Side-chain replacements in a minibinder designed against a heat shock protein

The target was a heat shock protein, or possibly one domain of it. Its binding site comprised a helix near the N-terminus, the long loop following that helix, and a later stretch of strand and loop. The binder was a helical protein of 91 residues. All structures and outcomes described here were computed, and none rests on a binding measurement.

Target sequence: MLSDALSRLKRIEALQRLDFGVSPHDGWEPPMDLIETETELLAYVALPGVDTETIEIDASAGRLRLSGRRDRPEALRNAAILRLELPWGRFERQVAIPDAPYRVTREVCPGGLLIRLAKISRGAVA

Starting binder sequence: HFKTKEERAKEAQERAKEIVKGLAKELEENGLSLELLEKYMKIFQREFGPKGSNILEKIRIFFSAQVDELEEKGEYSEEELKEFRRKYLNQ

In silico complex, binder last:
Amino acid sequence: MLSDALSRLKRIEALQRLDFGVSPHDGWEPPMDLIETETELLAYVALPGVDTETIEIDASAGRLRLSGRRDRPEALRNAAILRLELPWGRFERQVAIPDAPYRVTREVCPGGLLIRLAKISRGAVA
Amino acid sequence: HFKTKEERAKEAQERAKEIVKGLAKELEENGLSLELLEKYMKIFQREFGPKGSNILEKIRIFFSAQVDELEEKGEYSEEELKEFRRKYLNQ
């Protein structure tokens, strides 16, 4: 039937359009802007739909590292795939930062995560 | 020879695209079947597991939708589909 042939063609087109987003790390790499002010570094990371409390963050030894998982929403299941371009599953990113002690906090922002790396001077704690 | 990280990533993507071309051809010639999905799942796992987690993640997502379609058609038993999902789709 004509509609069956169209369905088969759509499947083949969707398959050929897969974007694998291959990375040299284990997992995909979220895009990041890294900004420096007098008192802190600000990392804005594109992680839409990720629960920010589940993300592992480490800022030490001159590197900012983050990792976690981005899972598909349930609403996308049990439906035909016409395009599959977004990265899903485990992600990991690291970037060079000045080698200094930081106090790390995280904030929810539209479309992702804002990481604040407050600069610490003279080893002051508390 | 020493390949850069980006050269390795490009080669992996090209290998995945070549495998996809083979699958697309067989889908066009033979139609969708669980046997065809199993054949290609094994190829992807051999080429990209355990290293290429993003490639396998995408393939698992795409194949899961195809298994759902096969389930709706009723051409396979629940046990066959459950076993495929368990073995290949992390389900």

The binder met the site mainly through its first and third helices. Every replacement below was made in the binder, and each mutant was built on and compared with the baseline, the best design up to that point.

Mutant 1 combined I61→F, Q66→H and E69→N in the third helix. I61 had packed against target R72, L84 and W88, while Q66 had hydrogen-bonded to target R11 and E69 had formed a salt bridge with it. Predicted binding was greatly reduced, and no reliable pose emerged. Losing the charge pairing with R11 or crowding position 61 with a ring could each have contributed.

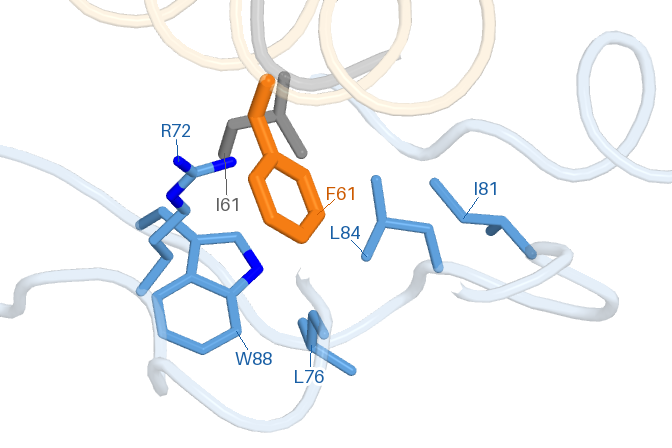
I61→F beside target R72, L84 and W88, with the old side chain in gray, the new one in orange and target residues in blue. These views use one predicted model apiece and draw its polar contacts as dashes; some don't hold up in repeat predictions, and the text doesn't count them.

Mutant 2 carried K58→R, I61→A and Q66→L, at the contacts with target R11 and around target L84. K58 had lain against target F20 and L84, hydrogen-bonding to the backbone of target D19 and L86. The set was computed to be highly unfavorable, and the binder could not be placed with confidence. Alanine offers less nonpolar surface than isoleucine, and leucine cannot hydrogen-bond to R11, but their effects were not separated.

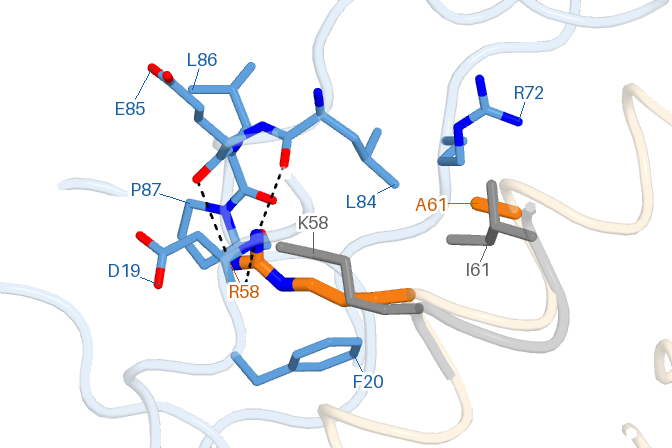
K58→R and I61→A with target D19, F20, R72, L84 and L86.

Mutant 3 introduced A9→L, N54→G and F62→K. A9 had touched target V22, N54 had contacted target G27 and W28, and F62 had sat among target A14, L15, L18 and I81. The modelled interaction became much weaker, with an uncertain pose. A charge in that nonpolar patch was a plausible cause.

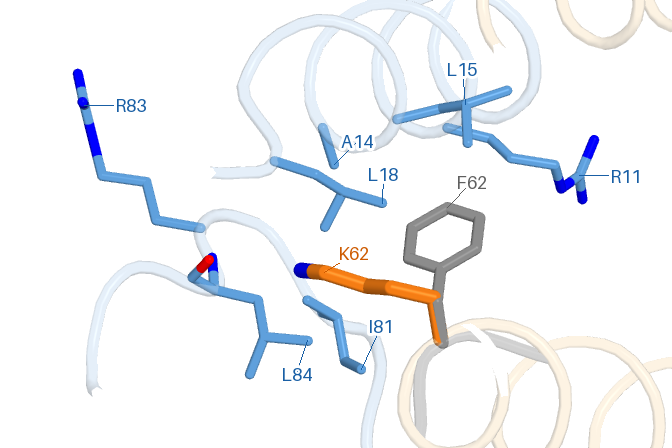
F62→K, overlaid on the earlier design's pose, with target A14, L15, L18 and I81.

Mutant 4 contained N54→M, I59→M and Q66→D. N54 had hydrogen-bonded to the backbone of target W28, I59 had rested on target F20, and Q66 had engaged target R11. It was expected to be a weaker binder. M54 additionally reached target G21 and S23, M59 reached target L18, and D66 formed a salt bridge with R11. These gains may not have repaid the lost hydrogen bond to W28 and the flexibility of the methionines.

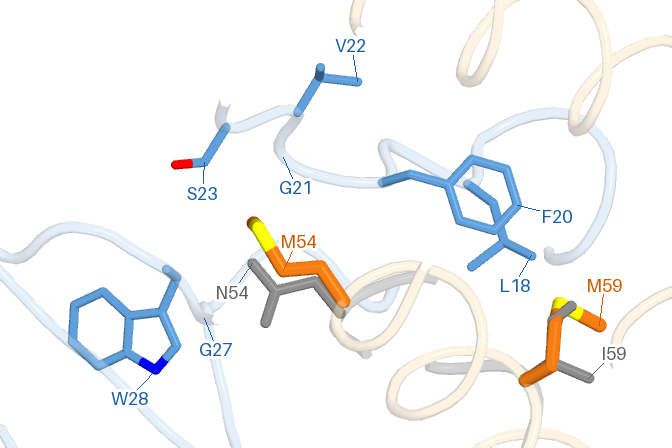
N54→M and I59→M near target L18, F20, G21, S23 and W28.

Mutant 5 paired K3→P, in a loop without steady target contact, with Q13→R, where the glutamine had only grazed target D19 and V22. Predicted binding was essentially unchanged, and the baseline was kept. R13 hydrogen-bonded to the backbone of target G21, a peripheral bond that perhaps offered little advantage over bonding to water.

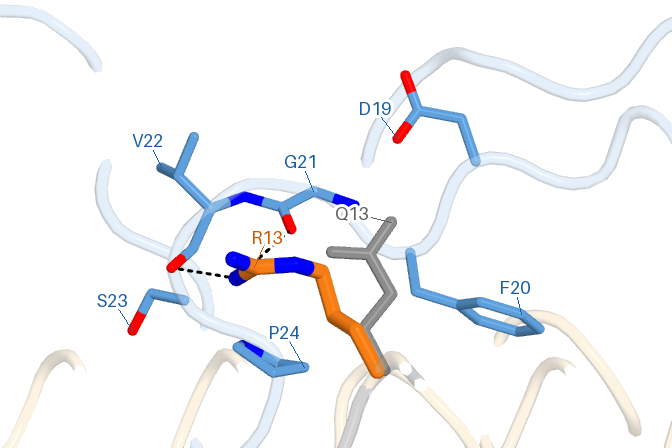
Q13→R beside target D19, G21 and V22.

In mutant 6, L27→V altered a first-helix residue that had packed on target R11, and D68→E a third-helix residue that had brushed target N78. The pair was computed to be unfavorable. E68 hydrogen-bonded to the backbone of N78 and binder A24 met target L15, but V27 scarcely reached the target helix. The shorter side chain probably gave up useful packing.

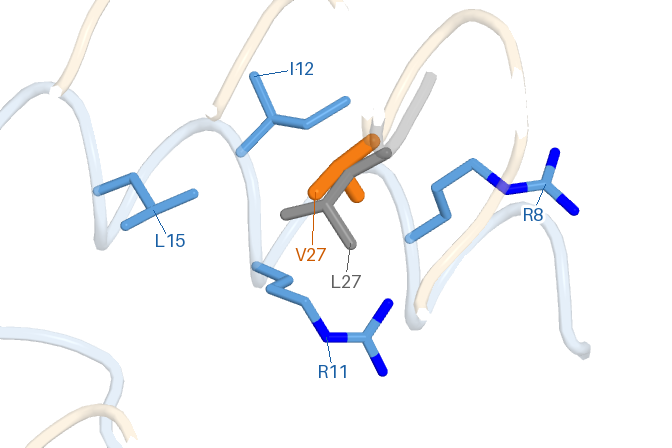
L27→V facing target R8, R11 and I12.

Mutant 7 combined L27→I, again opposite target R11, with K58→Y, at the lysine that had linked the backbone of target D19 and L86. Predicted binding was reduced, and the pose was unreliable. Tyrosine presumably could not imitate a flexible chain ending in an amine, although the altered branching at position 27 may also have mattered.

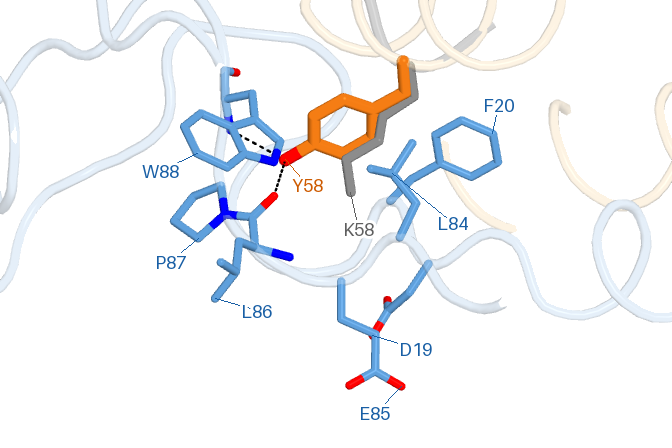
K58→Y among target D19, F20, L84 and L86.

Mutant 8 carried A24→Y, L27→W and Q66→W. A24 had lightly touched target I12, L15 and Q16, and the other two residues had contacted target R11. The modelled interaction weakened, and no dependable arrangement was found. The target helix may have left too little room for so many large rings.

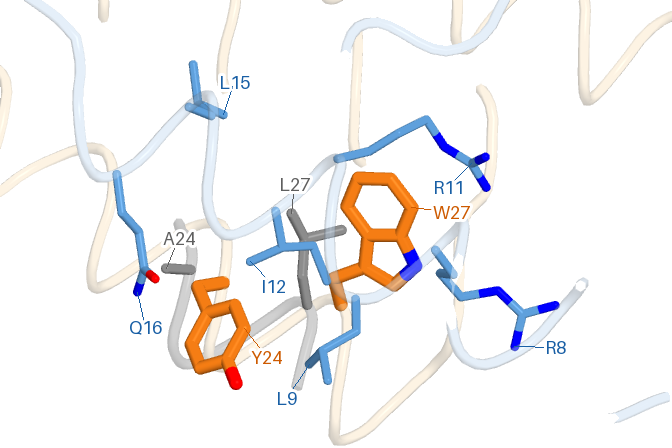
A24→Y and L27→W opposite target R11, I12, L15 and Q16.

Mutant 9 introduced L32→F, in a loop touching target R11, with N54→A and K58→R, whose original residues had bonded to the target backbone at W28 and at D19 and L86, respectively. This was expected to be a weaker binder. F32 still touched R11, and R58 extended its backbone bonding to target L84 and E85, so arginine could be accommodated. However, A54 lost the bond to W28 and binder L27 left R11, losses that may have outweighed the gains.

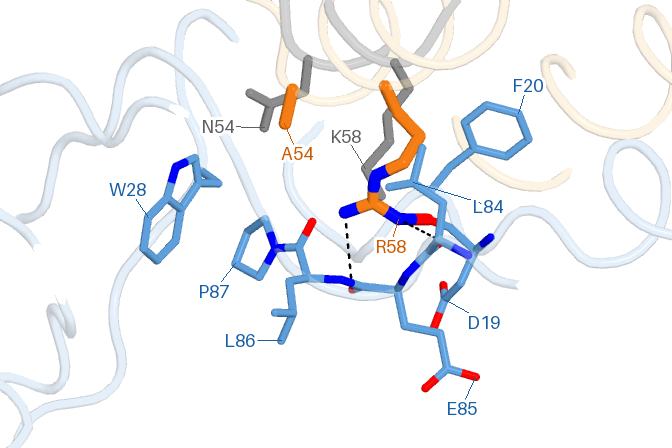
K58→R and N54→A with target D19, W28, L84, E85 and L86.

Mutant 10 comprised A24→P, I55→Y and A65→D. A24 had skimmed the target helix, I55 had packed on target F20 and V22, and A65 on target I81. Predicted binding fell sharply, leaving no trustworthy pose. Proline can disrupt a helix, tyrosine could have crowded F20, and aspartate is poorly suited to a nonpolar neighbor such as I81.

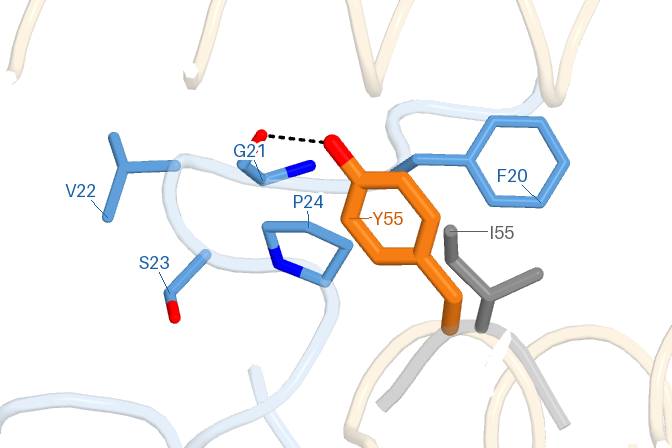
I55→Y next to target F20 and V22.

Mutant 11 combined Q13→E, G52→F and N54→Y. Q13 had grazed target D19 and V22, G52 had lain in a loop without steady contact, and N54 had contacted target G27 and W28. The modelled interaction became much stronger, and this mutant became the baseline. Y54 spread across target F20, V22, S23, G27 and W28 and hydrogen-bonded to the backbone of S23. The backbones of binder S53 and Y54 also bonded to target D26. F52 made only slight contact, while E13 packed on V22 but brought a like charge near D19. A closer fit to the target loop around the tyrosine was the likeliest explanation, although no replacement was tested alone.

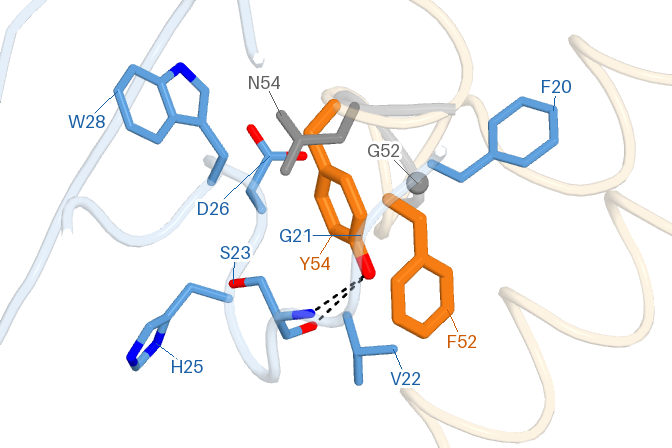
N54→Y and G52→F along target F20, V22, S23, D26 and W28.

Mutant 12 added A9→K and L27→F to this baseline, in which A9 had touched target S23 and L27 target R11. The pair was computed to be strongly unfavorable, and its pose remained in doubt. Both replacements added bulk to the contact face of the first helix, which may have obstructed its approach.

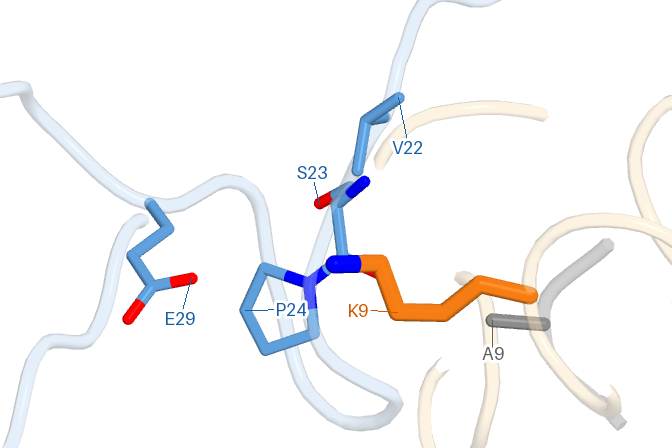
A9→K near target V22, S23 and P24.

Mutant 13 carried A24→F and I55→M, where the old side chains had packed on target Q16 and F20, respectively. It was expected to be a far weaker binder and could not be positioned reliably. As with the earlier tyrosine, a ring at position 24 may have been too large, though methionine might also have fitted F20 poorly.

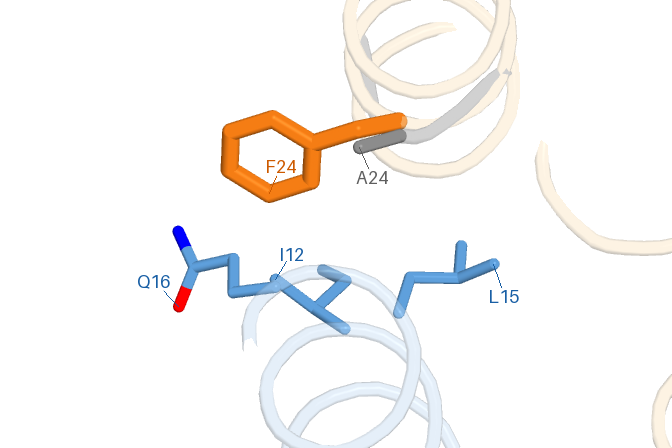
A24→F facing target I12, L15 and Q16.

Mutant 14 introduced P50→R, at a loop residue that had brushed target D26, and E72→R, at a third-helix residue without steady contact. Predicted binding was improved, and both replacements were carried forward as the new baseline. The arginines made only glancing contacts, R50 with D26 and binder R72 with target N78. Elsewhere, binder L27 gained packing on target I12, and the backbone of binder F52 bonded to D26. Added positive charge near D26 or a freer loop might have helped, but the direct contacts did not explain the gain.

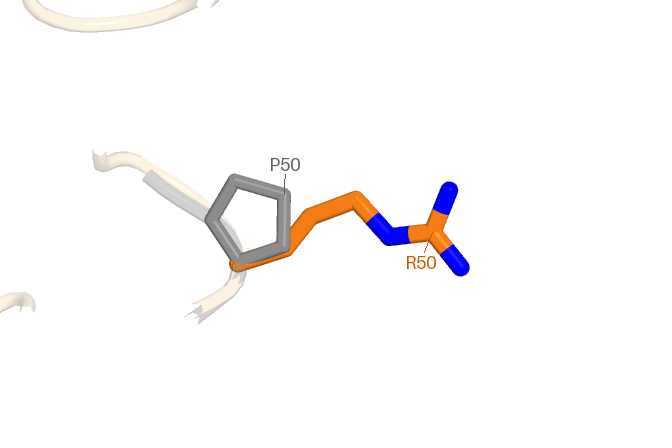
P50→R, with no target residue close enough to be drawn.

Mutant 15 contained R50→Y, I59→V and F62→H. R50 had lain just within reach of target D26, I59 on target F20, and F62 among target A14, L15, L18 and I81. The modelled interaction became much weaker. Y50 and V59 kept their predecessors' partners, but H62 lost L18 and I81, and binder A24 and L27 lost their packing on the target helix. As with lysine earlier, a more polar residue at position 62 probably suited this patch badly.

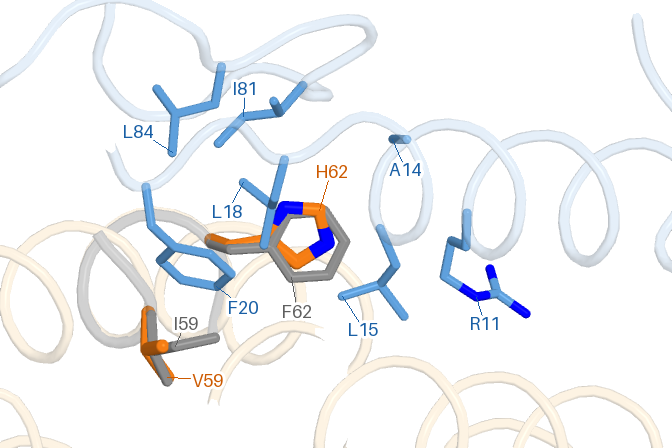
F62→H and I59→V with target A14, L15, L18, F20 and I81.

Mutant 16 combined A9→V, S53→H and Y54→E. A9 had touched target S23, S53 had hydrogen-bonded to both the backbone and side chain of target D26, and Y54 had covered target V22, S23, G27 and W28. Predicted binding was greatly reduced. V9 made wider contact, H53 still bonded to D26, and E54 bonded to S23, but the backbone pairing with D26 and the packing on G27 and W28 disappeared. This suggested that side-chain hydrogen bonds could not replace the close fit to the loop.

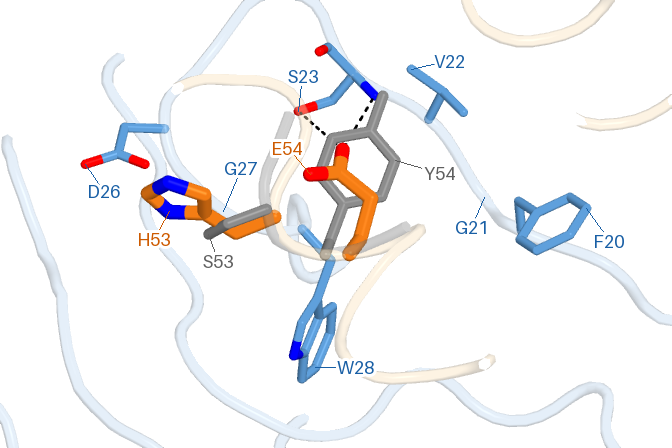
Y54→E and S53→H beside target V22, S23, D26 and W28.

Mutant 17 carried E28→A, G31→R and R72→H. E28 had packed on target I12 and bonded through its backbone to target R8, while G31 and binder R72 had grazed target R8 and N78, respectively. The set was computed to be roughly neutral, and the baseline was retained. A28 and R31 made only faint contacts, H72 had no steady partner, and binder F52 lost its bond to target D26. These interactions therefore appeared to contribute little.

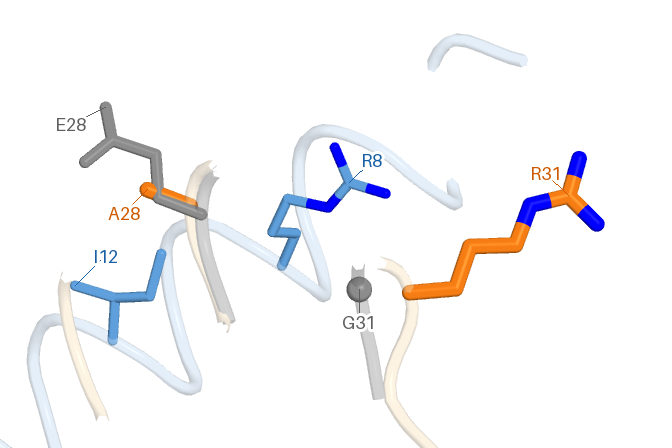
E28→A and G31→R near target R8 and I12.

Mutant 18 paired A16→Q, opposite target F20, with S53→I, at the serine that had bonded to target D26. It was expected to be a much weaker binder. Q16 still touched F20, but I53 had no steady contact, binder F52 lost its bond to D26, and Y54 no longer packed on target S23. A bulky side chain lacking a hydroxyl probably disturbed the fit to the loop, although a cost from Q16 could not be excluded.

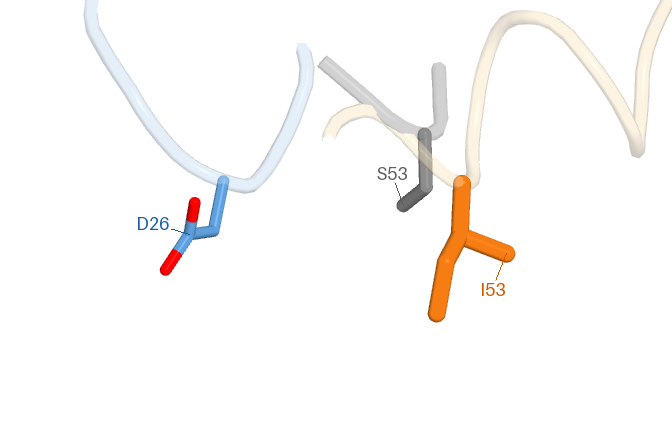
S53→I beside target D26.

Mutant 19 introduced E13→D, K17→D and L23→P into the first helix. E13 had touched target V22 near D19, K17 had brushed target F20, and L23 had packed on target L15. The combination was computed to be highly unfavorable, with no credible pose. Proline may have broken the helix, and the aspartates could have been repelled by D19.

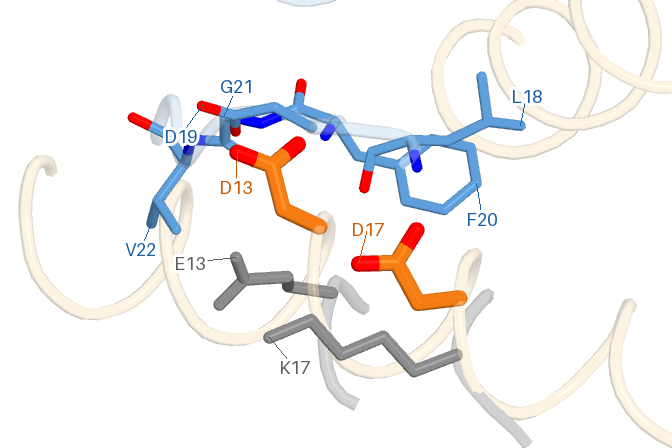
E13→D and K17→D, overlaid on the earlier design's pose, near target D19, F20 and V22.

The best design overall was mutant 14, which carried Q13→E, P50→R, G52→F, N54→Y and E72→R. Its interface was modelled with confidence, and it was expected to be a much stronger binder than the starting design.

Final binder sequence: HFKTKEERAKEAEERAKEIVKGLAKELEENGLSLELLEKYMKIFQREFGRKFSYILEKIRIFFSAQVDELERKGEYSEEELKEFRRKYLNQ

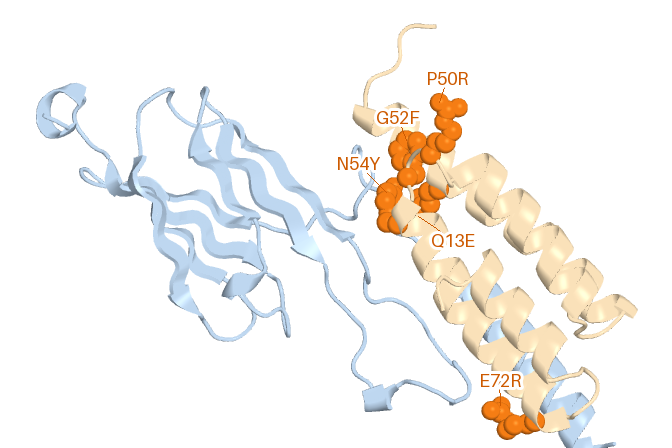
The whole final complex, with the target in pale blue, the binder in pale orange and side chains that differ from the start as orange spheres.

Because replacements were made in groups, the preferences of single positions remained inferences. The predictions favored a nonpolar core, with binder F62 against target A14, L15, L18 and I81, binder I55 and I59 against target F20, and binder I61 against target L84 and W88. Along the target loop, they favored a small hydrogen-bonding residue such as S53 at target D26, followed by a broad aromatic such as Y54 across target V22 to W28. They also favored keeping binder K58 to bond to the target backbone, and binder L27, Q66 and E69 around target R11. Binder positions 3, 28, 31 and 72 appeared tolerant. The predictions argued against polar or charged residues at binder positions 62 and 65, added bulk at positions 9, 24 and 27, proline within the first helix, and new contacts gained at the expense of backbone hydrogen bonds to the target loop.